# Mutating a nanobody against TusD

How does a binder cover a surface where greasy side chains, charged groups and exposed backbone lie side by side? It must bury the nonpolar parts without stranding polar groups away from water. That is the problem at this site on TusD, a sulfurtransferase complex subunit from unclassified Gammaproteobacteria.

Target sequence: MKISVVVQGSPYSQCCASALAYTEAALESGHEISRVFFHQDGVLVANHFSSPPQDEPDIGKMWSELAEKHELELVVCITSASRRGILDEAESNRNDSKSYNLAANFIVGGLGLLMDAVLESDRAITFGG

Starting nanobody: QVQLQESGGGLVQAGGSLRLSCAASGGTSSIYFIGWFRQAPGKEREFVAASRWRNGRAYYADSVRGRFTISRDNAKNTVYLEMNSLKPEDTAVYYCAAQLSAYLDTENEELYDFWGQGTQVTVSS

A model of the two together, with the target as the first chain:
Amino acid sequence: MKISVVVQGSPYSQCCASALAYTEAALESGHEISRVFFHQDGVLVANHFSSPPQDEPDIGKMWSELAEKHELELVVCITSASRRGILDEAESNRNDSKSYNLAANFIVGGLGLLMDAVLESDRAITFGG
Amino acid sequence: QVQLQESGGGLVQAGGSLRLSCAASGGTSSIYFIGWFRQAPGKEREFVAASRWRNGRAYYADSVRGRFTISRDNAKNTVYLEMNSLKPEDTAVYYCAAQLSAYLDTENEELYDFWGQGTQVTVSS
Repeated sequence: MKISVVVQGSPYSQCCASALAYTEAALESGHEISRVFFHQDGVLVANHFSSPPQDEPDIGKMWSELAEKHELELVVCITSASRRGILDEAESNRNDSKSYNLAANFIVGGLGLLMDAVLESDRAITFGG
Repeated sequence: QVQLQESGGGLVQAGGSLRLSCAASGGTSSIYFIGWFRQAPGKEREFVAASRWRNGRAYYADSVRGRFTISRDNAKNTVYLEMNSLKPEDTAVYYCAAQLSAYLDTENEELYDFWGQGTQVTVSS
């Protein structure tokens, strides 16, 4: 089964952790993940400057590790990311910013990528805030 | 600046195989996508294949899917295009290109910041 996952809740909410657990379980069951799309506050997971307390799980790192293991597309919405200060190096340079914070395993895309993934998938599942 | 050097082009008979190489140097850690475009005489340049630099996830044009394979040697900062079951229609100059933006639109040549000089592939019938 080909599945698209949409994450709208922040890494500080249960829905991002639930999406991670679902995605990992789906992959272990032999399903294909078309794309994991982070929208709204979900894009905050890609901020590599985030530093959770030492005794709490680092959800962003866990998403990154899952993506490396399975070659997942972790896509943050460009509009949601820009509004929340999540920039890659190229976007940082265009905005005359002095630094960038997009975590290395995340890429950026427009909302059209979500629509394409939904149309190509057998199932689309949204984890809201 | 990123610099790209293609190699491996040449003349091959239809049905044959060829492997192109693209060696990347200069700031390669900034690359998000690296890939191949081709241009046949009198035609527009078209997307062939791309790879996510960090993890190797591959993207292919429909015309080459199943026949071409893109891969990367992390240690050598080199991307390969293995071309099998070649057809006369695959005759073109093949260009390696690198995208430094994280924006996922691998077929959009306007997003590719650096380009190699191109290598000729000729497939005889």

Every structure and outcome here comes from computer prediction, with nothing measured in a lab. Numbering runs sequentially along each chain, without an antibody scheme. Each variant mutates the parent, the best nanobody so far, and residues belong to the nanobody unless assigned to the target.

## S30A/Y59P/Y103F

Does S30A/Y59P/Y103F damage binding? It does; predicted binding suffers badly. In the parent, S30 and Y59 hydrogen-bond to target E89 and E73 respectively, while Y103 rests against target I78, V108 and G109. The variant cannot be placed reliably, and no single mutation can be blamed.

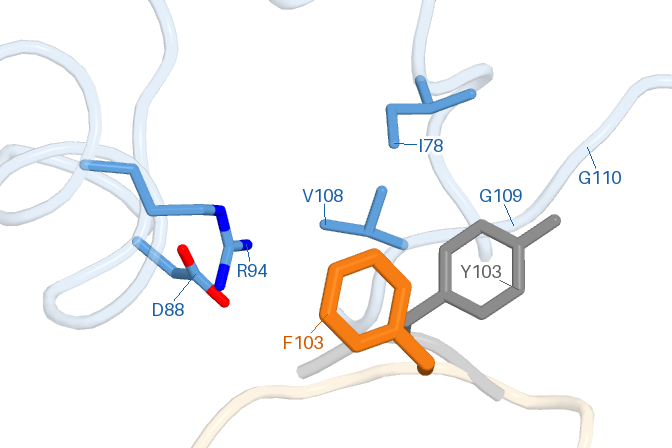
Y103F overlaid on the parent's pose, with the old side chain gray, the new one orange, and target residues including I78, V108 and G109 blue. Throughout, dashed lines are the polar contacts of just the one model drawn; the text follows the consensus of the predictions, so the two can differ.

## Y103N

What would you expect Y103N to do to binding? Probably weaken it, according to the prediction. This CDR3 residue now only grazes target I78, D88 and V108, suggesting that asparagine is too small and polar to replace the ring. In CDR1, S30 and Y32 also lose their contacts.

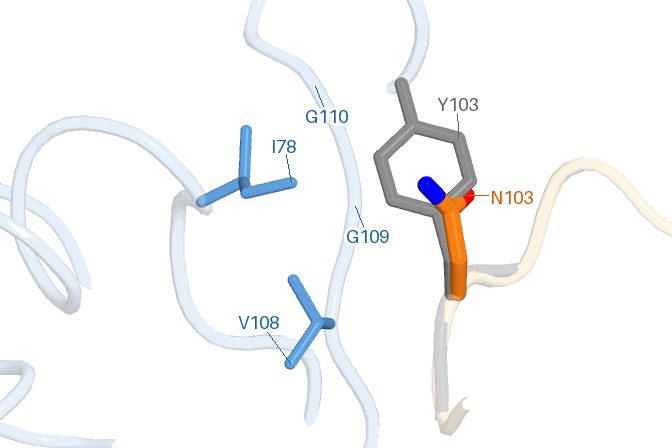
Y103N beside target I78, V108, G109 and G110.

## R52Y/A102Y/Y103W

Does R52Y/A102Y/Y103W compromise binding? Yes, predicted binding is severely compromised. R52 in CDR2 normally bonds to the backbone of target A104, and A102 sits against target D88 and V108. Three bulky rings may crowd this region, though no dependable structure emerges to show it.

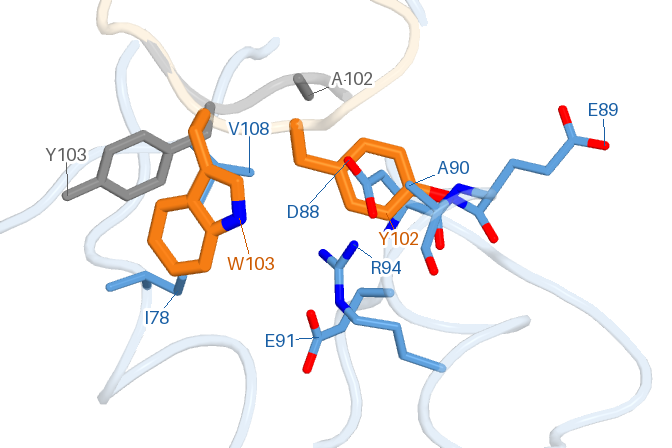
A102Y/Y103W on the parent's pose, near target I78, D88 and V108.

## R54L

Does R54L harm binding? It doesn't; predicted binding is about the same. Leucine keeps this CDR2 position against target A104 and N105, but gives up a salt bridge to target E68 and a hydrogen bond to target N105. Those polar links appear dispensable. The parent keeps R54.

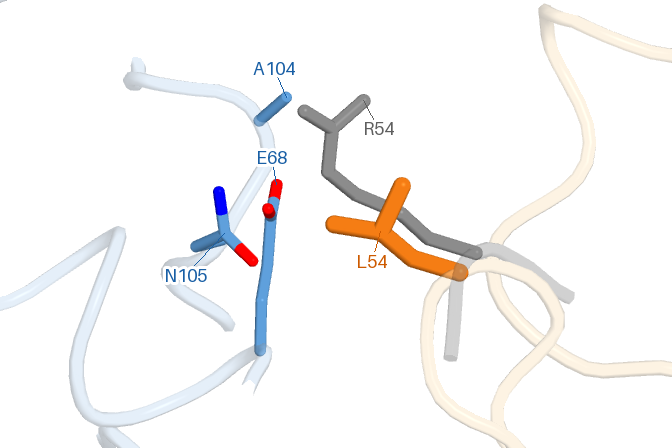
R54L beside target E68, A104 and N105.

## Y32G/Y59S

What might Y32G/Y59S do to binding, if anything? It is predicted to weaken it greatly, leaving no credible complex. Two rings disappear: Y32, which lies against target L102, and Y59, which touches and bonds to target E73. Either loss could be responsible.

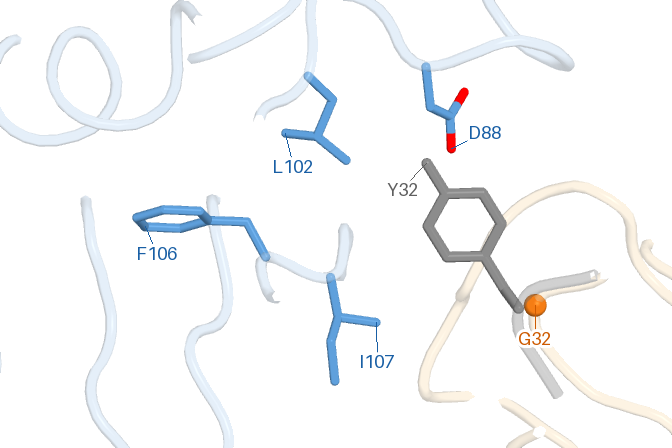
Y32G near target D88, L102, F106 and I107.

## R57T/S101K

Is binding compromised by R57T/S101K? Yes, heavily, and the prediction finds no convincing arrangement. Threonine cannot reproduce the salt bridge from R57 in CDR2 to target E73. In CDR3, S101 only brushes target D88 and A90, and a long lysine may fit poorly there. The two effects cannot be separated.

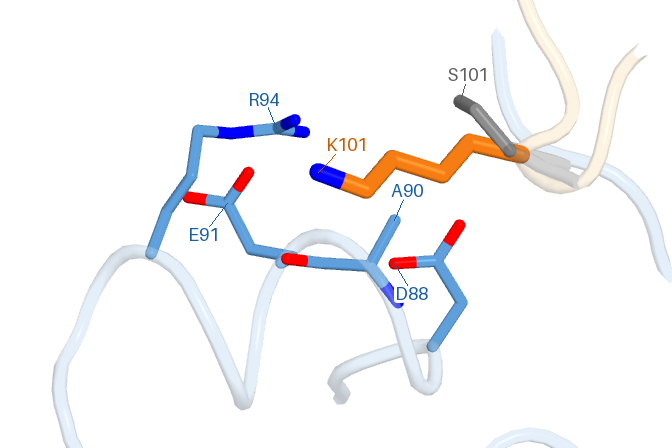
S101K on the parent's pose, near target D88, A90, E91 and R94.

## R52I/R54K/Y59W

Does R52I/R54K/Y59W damage binding? It does; computed binding falls sharply, and the docking becomes uncertain. These CDR2 residues normally make polar links to target A104, E68, N105 and E73. Since position 54 tolerates leucine, the mutations at 52 and 59 are likelier causes.

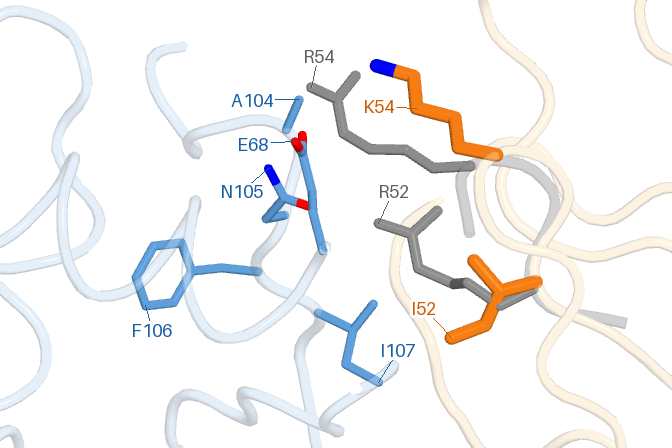
R52I/R54K on the parent's pose, near target E68, A104, N105 and I107.

## A102S/L104R

How would you expect A102S/L104R to affect binding? It is predicted to strengthen it, and this variant becomes the parent. Serine adds a side-chain hydrogen bond to target D88. Arginine still covers target I107 and L113, as its long hydrocarbon stem allows, and adds a salt bridge to target E73 despite the nearby positive charge of target R35.

Both positions keep their backbone hydrogen bonds with target V108. Elsewhere, Y32 meets target I107 and N55 bonds to the backbone of target A67. Either mutation, or both, may supply the gain.

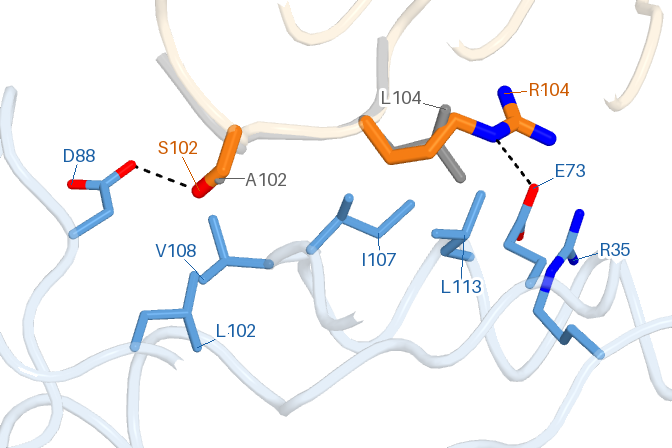
A102S/L104R among target R35, E73, D88, I107, V108 and L113.

## Y32H/S102P

Does Y32H/S102P compromise binding? Yes, predicted binding is far poorer, with no trustworthy placement. Proline lacks both the hydroxyl and the backbone NH of serine, so it probably disrupts the bonding around target D88 and V108. Histidine may also disturb the contact between position 32 and target I107.

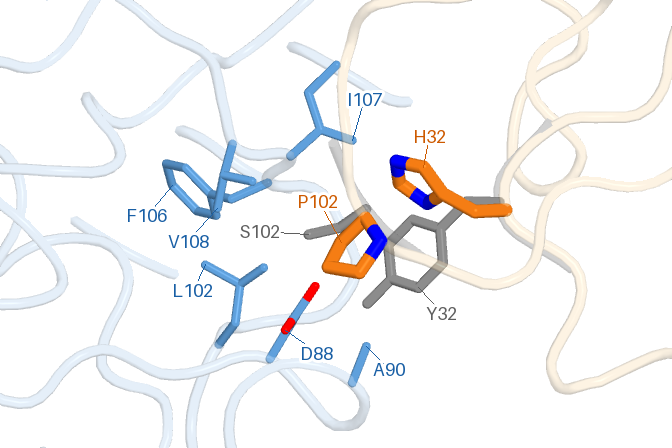
Y32H/S102P on the parent's pose, near target D88, L102, I107 and V108.

## R57D

Does R57D hurt binding? It does; modelled binding suffers greatly, and no reliable complex remains. R57 forms a salt bridge with target E73 and bonds to the backbone of target S34 and E71. Aspartate is shorter and negative, so it likely loses these links and repels the glutamates.

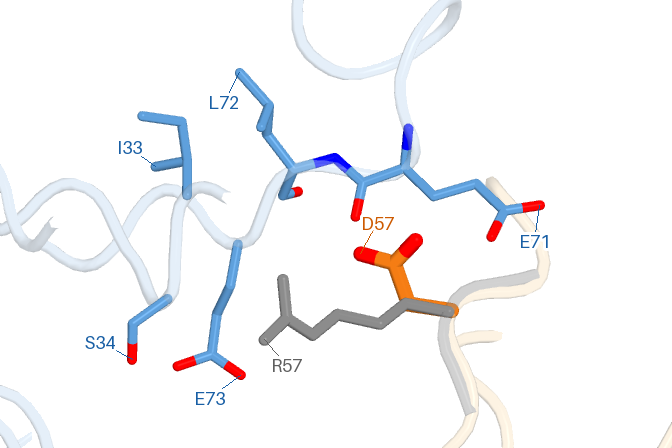
R57D on the parent's pose, near target S34, E71 and E73.

## S102G/R104L

What should S102G/R104L do to binding? Probably weaken it drastically, as the prediction no longer settles on an interface. The hydroxyl bond to target D88 and the salt bridge from 104 to target E73 are both removed. Leucine serves in the starting design alongside A102, so suspicion falls on glycine, which may loosen CDR3.

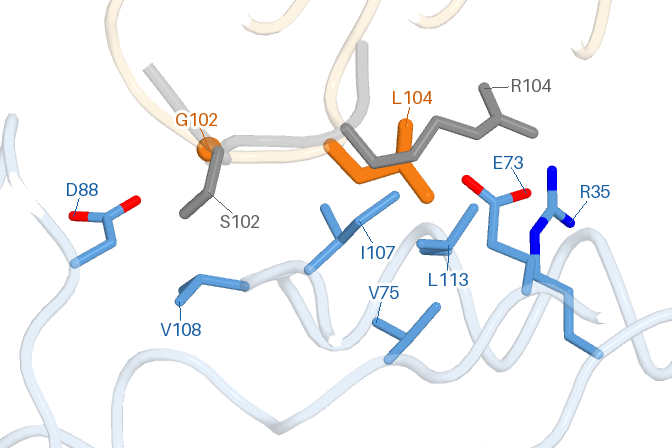
S102G/R104L near target E73, D88, I107 and V108.

## R52W/Y59K

Is binding compromised by R52W/Y59K? Yes, predicted binding drops steeply, and the nanobody's position is unclear. Tryptophan may be too bulky where R52 meets target A104 and I107. Lysine could attract target E73, but lacks the ring that Y59 lays against it. Neither explanation is isolated here.

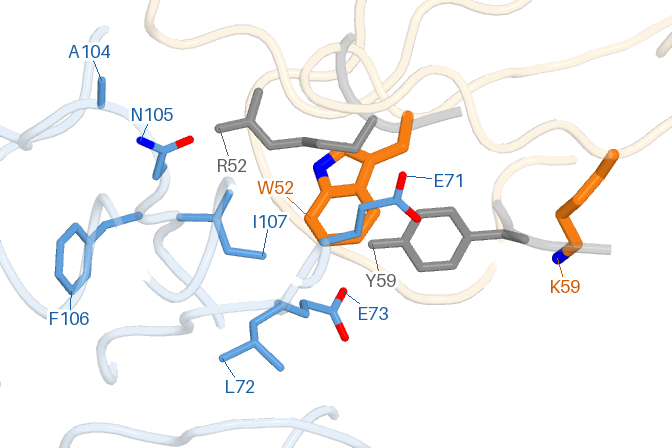
R52W/Y59K near target E73, A104, N105 and I107.

## Y32K/N55F/S102G

Does Y32K/N55F/S102G damage binding? It does; expected binding is much weaker, without a dependable structure. The variant removes the ring on target I107, the amide bonded to the backbone of target A67 and L72, and the hydroxyl bonded to target D88. Glycine at 102 is again a suspect, though all three may contribute.

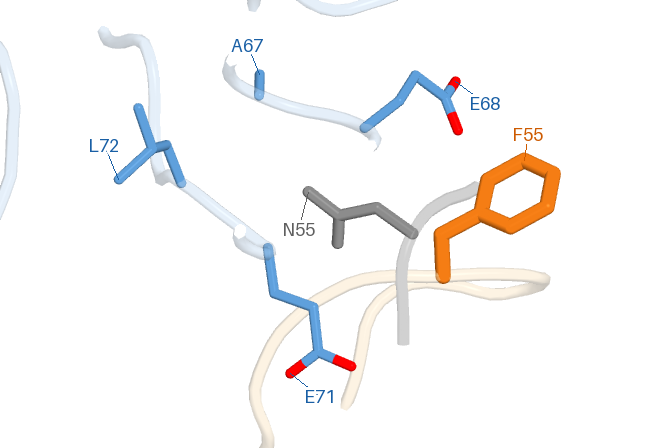
N55F on the parent's pose, near target A67, E68, E71 and L72.

## R52Q

What would you expect from R52Q? Predicted binding strengthens, and the mutation joins the parent. Glutamine stays against target I107 but loses the bond to the backbone of target A104, while Y32, R54 and R57 each shed a contact. These changes do not explain the improvement.

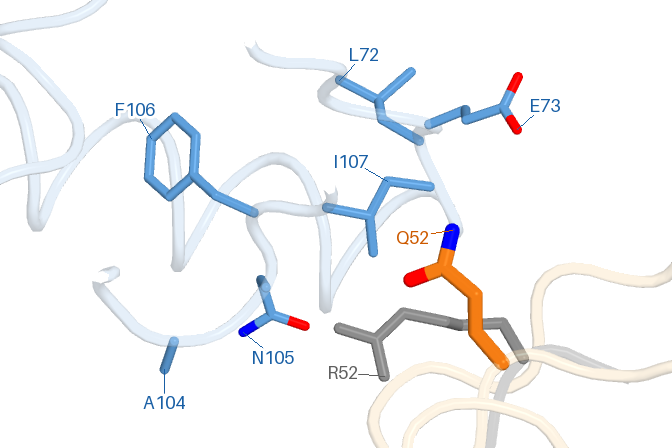
R52Q beside target A104, N105, F106 and I107.

## G56K/R104I

Does G56K/R104I compromise binding? Yes, predicted binding is weaker. Position 56 in CDR2 hardly reaches target E71 as either residue. Isoleucine retains the contacts with target I107 and V108, but loses the salt bridge to target E73 and the packing against target L113, making it the likelier cause.

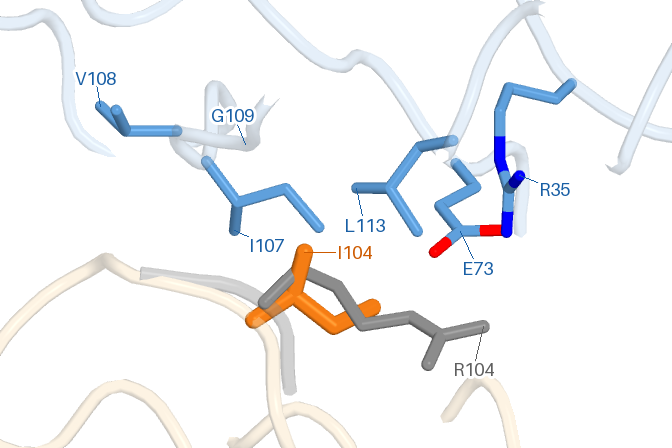
R104I near target R35, E73, I107 and L113.

## Y32F/I34M/N55V

Does Y32F/I34M/N55V harm binding? It doesn't; predicted binding improves, and all three mutations are kept. F32 settles against target L102, which the parent's tyrosine only skims. V55 gives up a bond to the backbone of target L72 and nestles against target A67, E71 and N105, while Q52 gains a bond to the backbone of target N105. Position 34 in CDR1 has no steady target contact before or after. Better nonpolar packing is plausible, but no one mutation can take the credit.

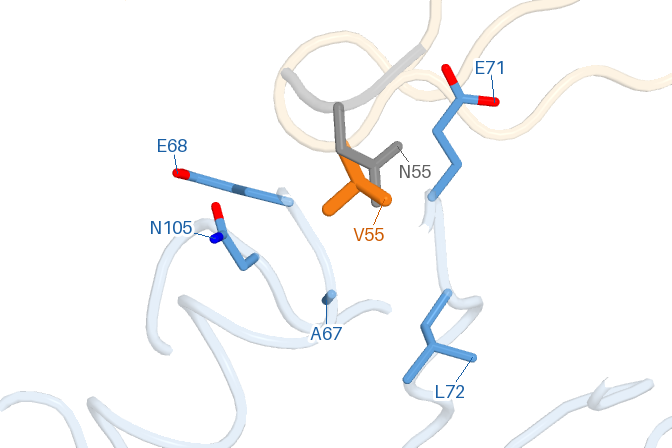
N55V among target A67, E68, E71, L72 and N105.

## What does this target want from a binder?

The best design carries Y32F/I34M/R52Q/N55V/A102S/L104R and is predicted to bind far better than the starting nanobody.

Its sequence: QVQLQESGGGLVQAGGSLRLSCAASGGTSSIFFMGWFRQAPGKEREFVAASQWRVGRAYYADSVRGRFTISRDNAKNTVYLEMNSLKPEDTAVYYCAAQLSSYRDTENEELYDFWGQGTQVTVSS

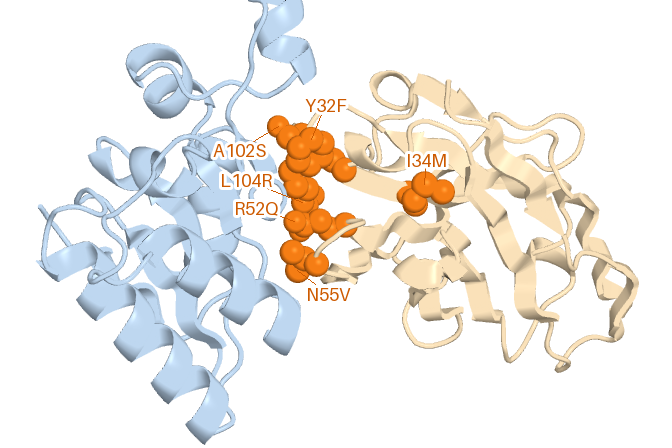
The final complex, with the target pale blue, the nanobody pale orange and its mutated side chains as orange spheres.

The predictions favor a CDR3 whose backbone pairs with target V108 through positions 102 and 104. Its preferred side chains are a small hydrogen-bonding serine at 102 for target D88, tyrosine at 103 over target I78, and arginine at 104 to span target I107 and L113 while pairing with target E73.

In CDR2, they favor a positive R57 and an aromatic, hydrogen-bonding Y59 around target E73, although Y59 is never mutated alone. Glutamine is preferred to arginine at 52, valine fits at 55, and 54 tolerates leucine. In CDR1, the rings of F32 and F33 cover target L102 and I107.

The predictions argue most directly against aspartate at 57 and asparagine at 103. With less certainty, because the mutations come in groups, they also discourage glycine, proline or a large ring at 102, large hydrophobic residues at 52, isoleucine at 104, and replacing Y59.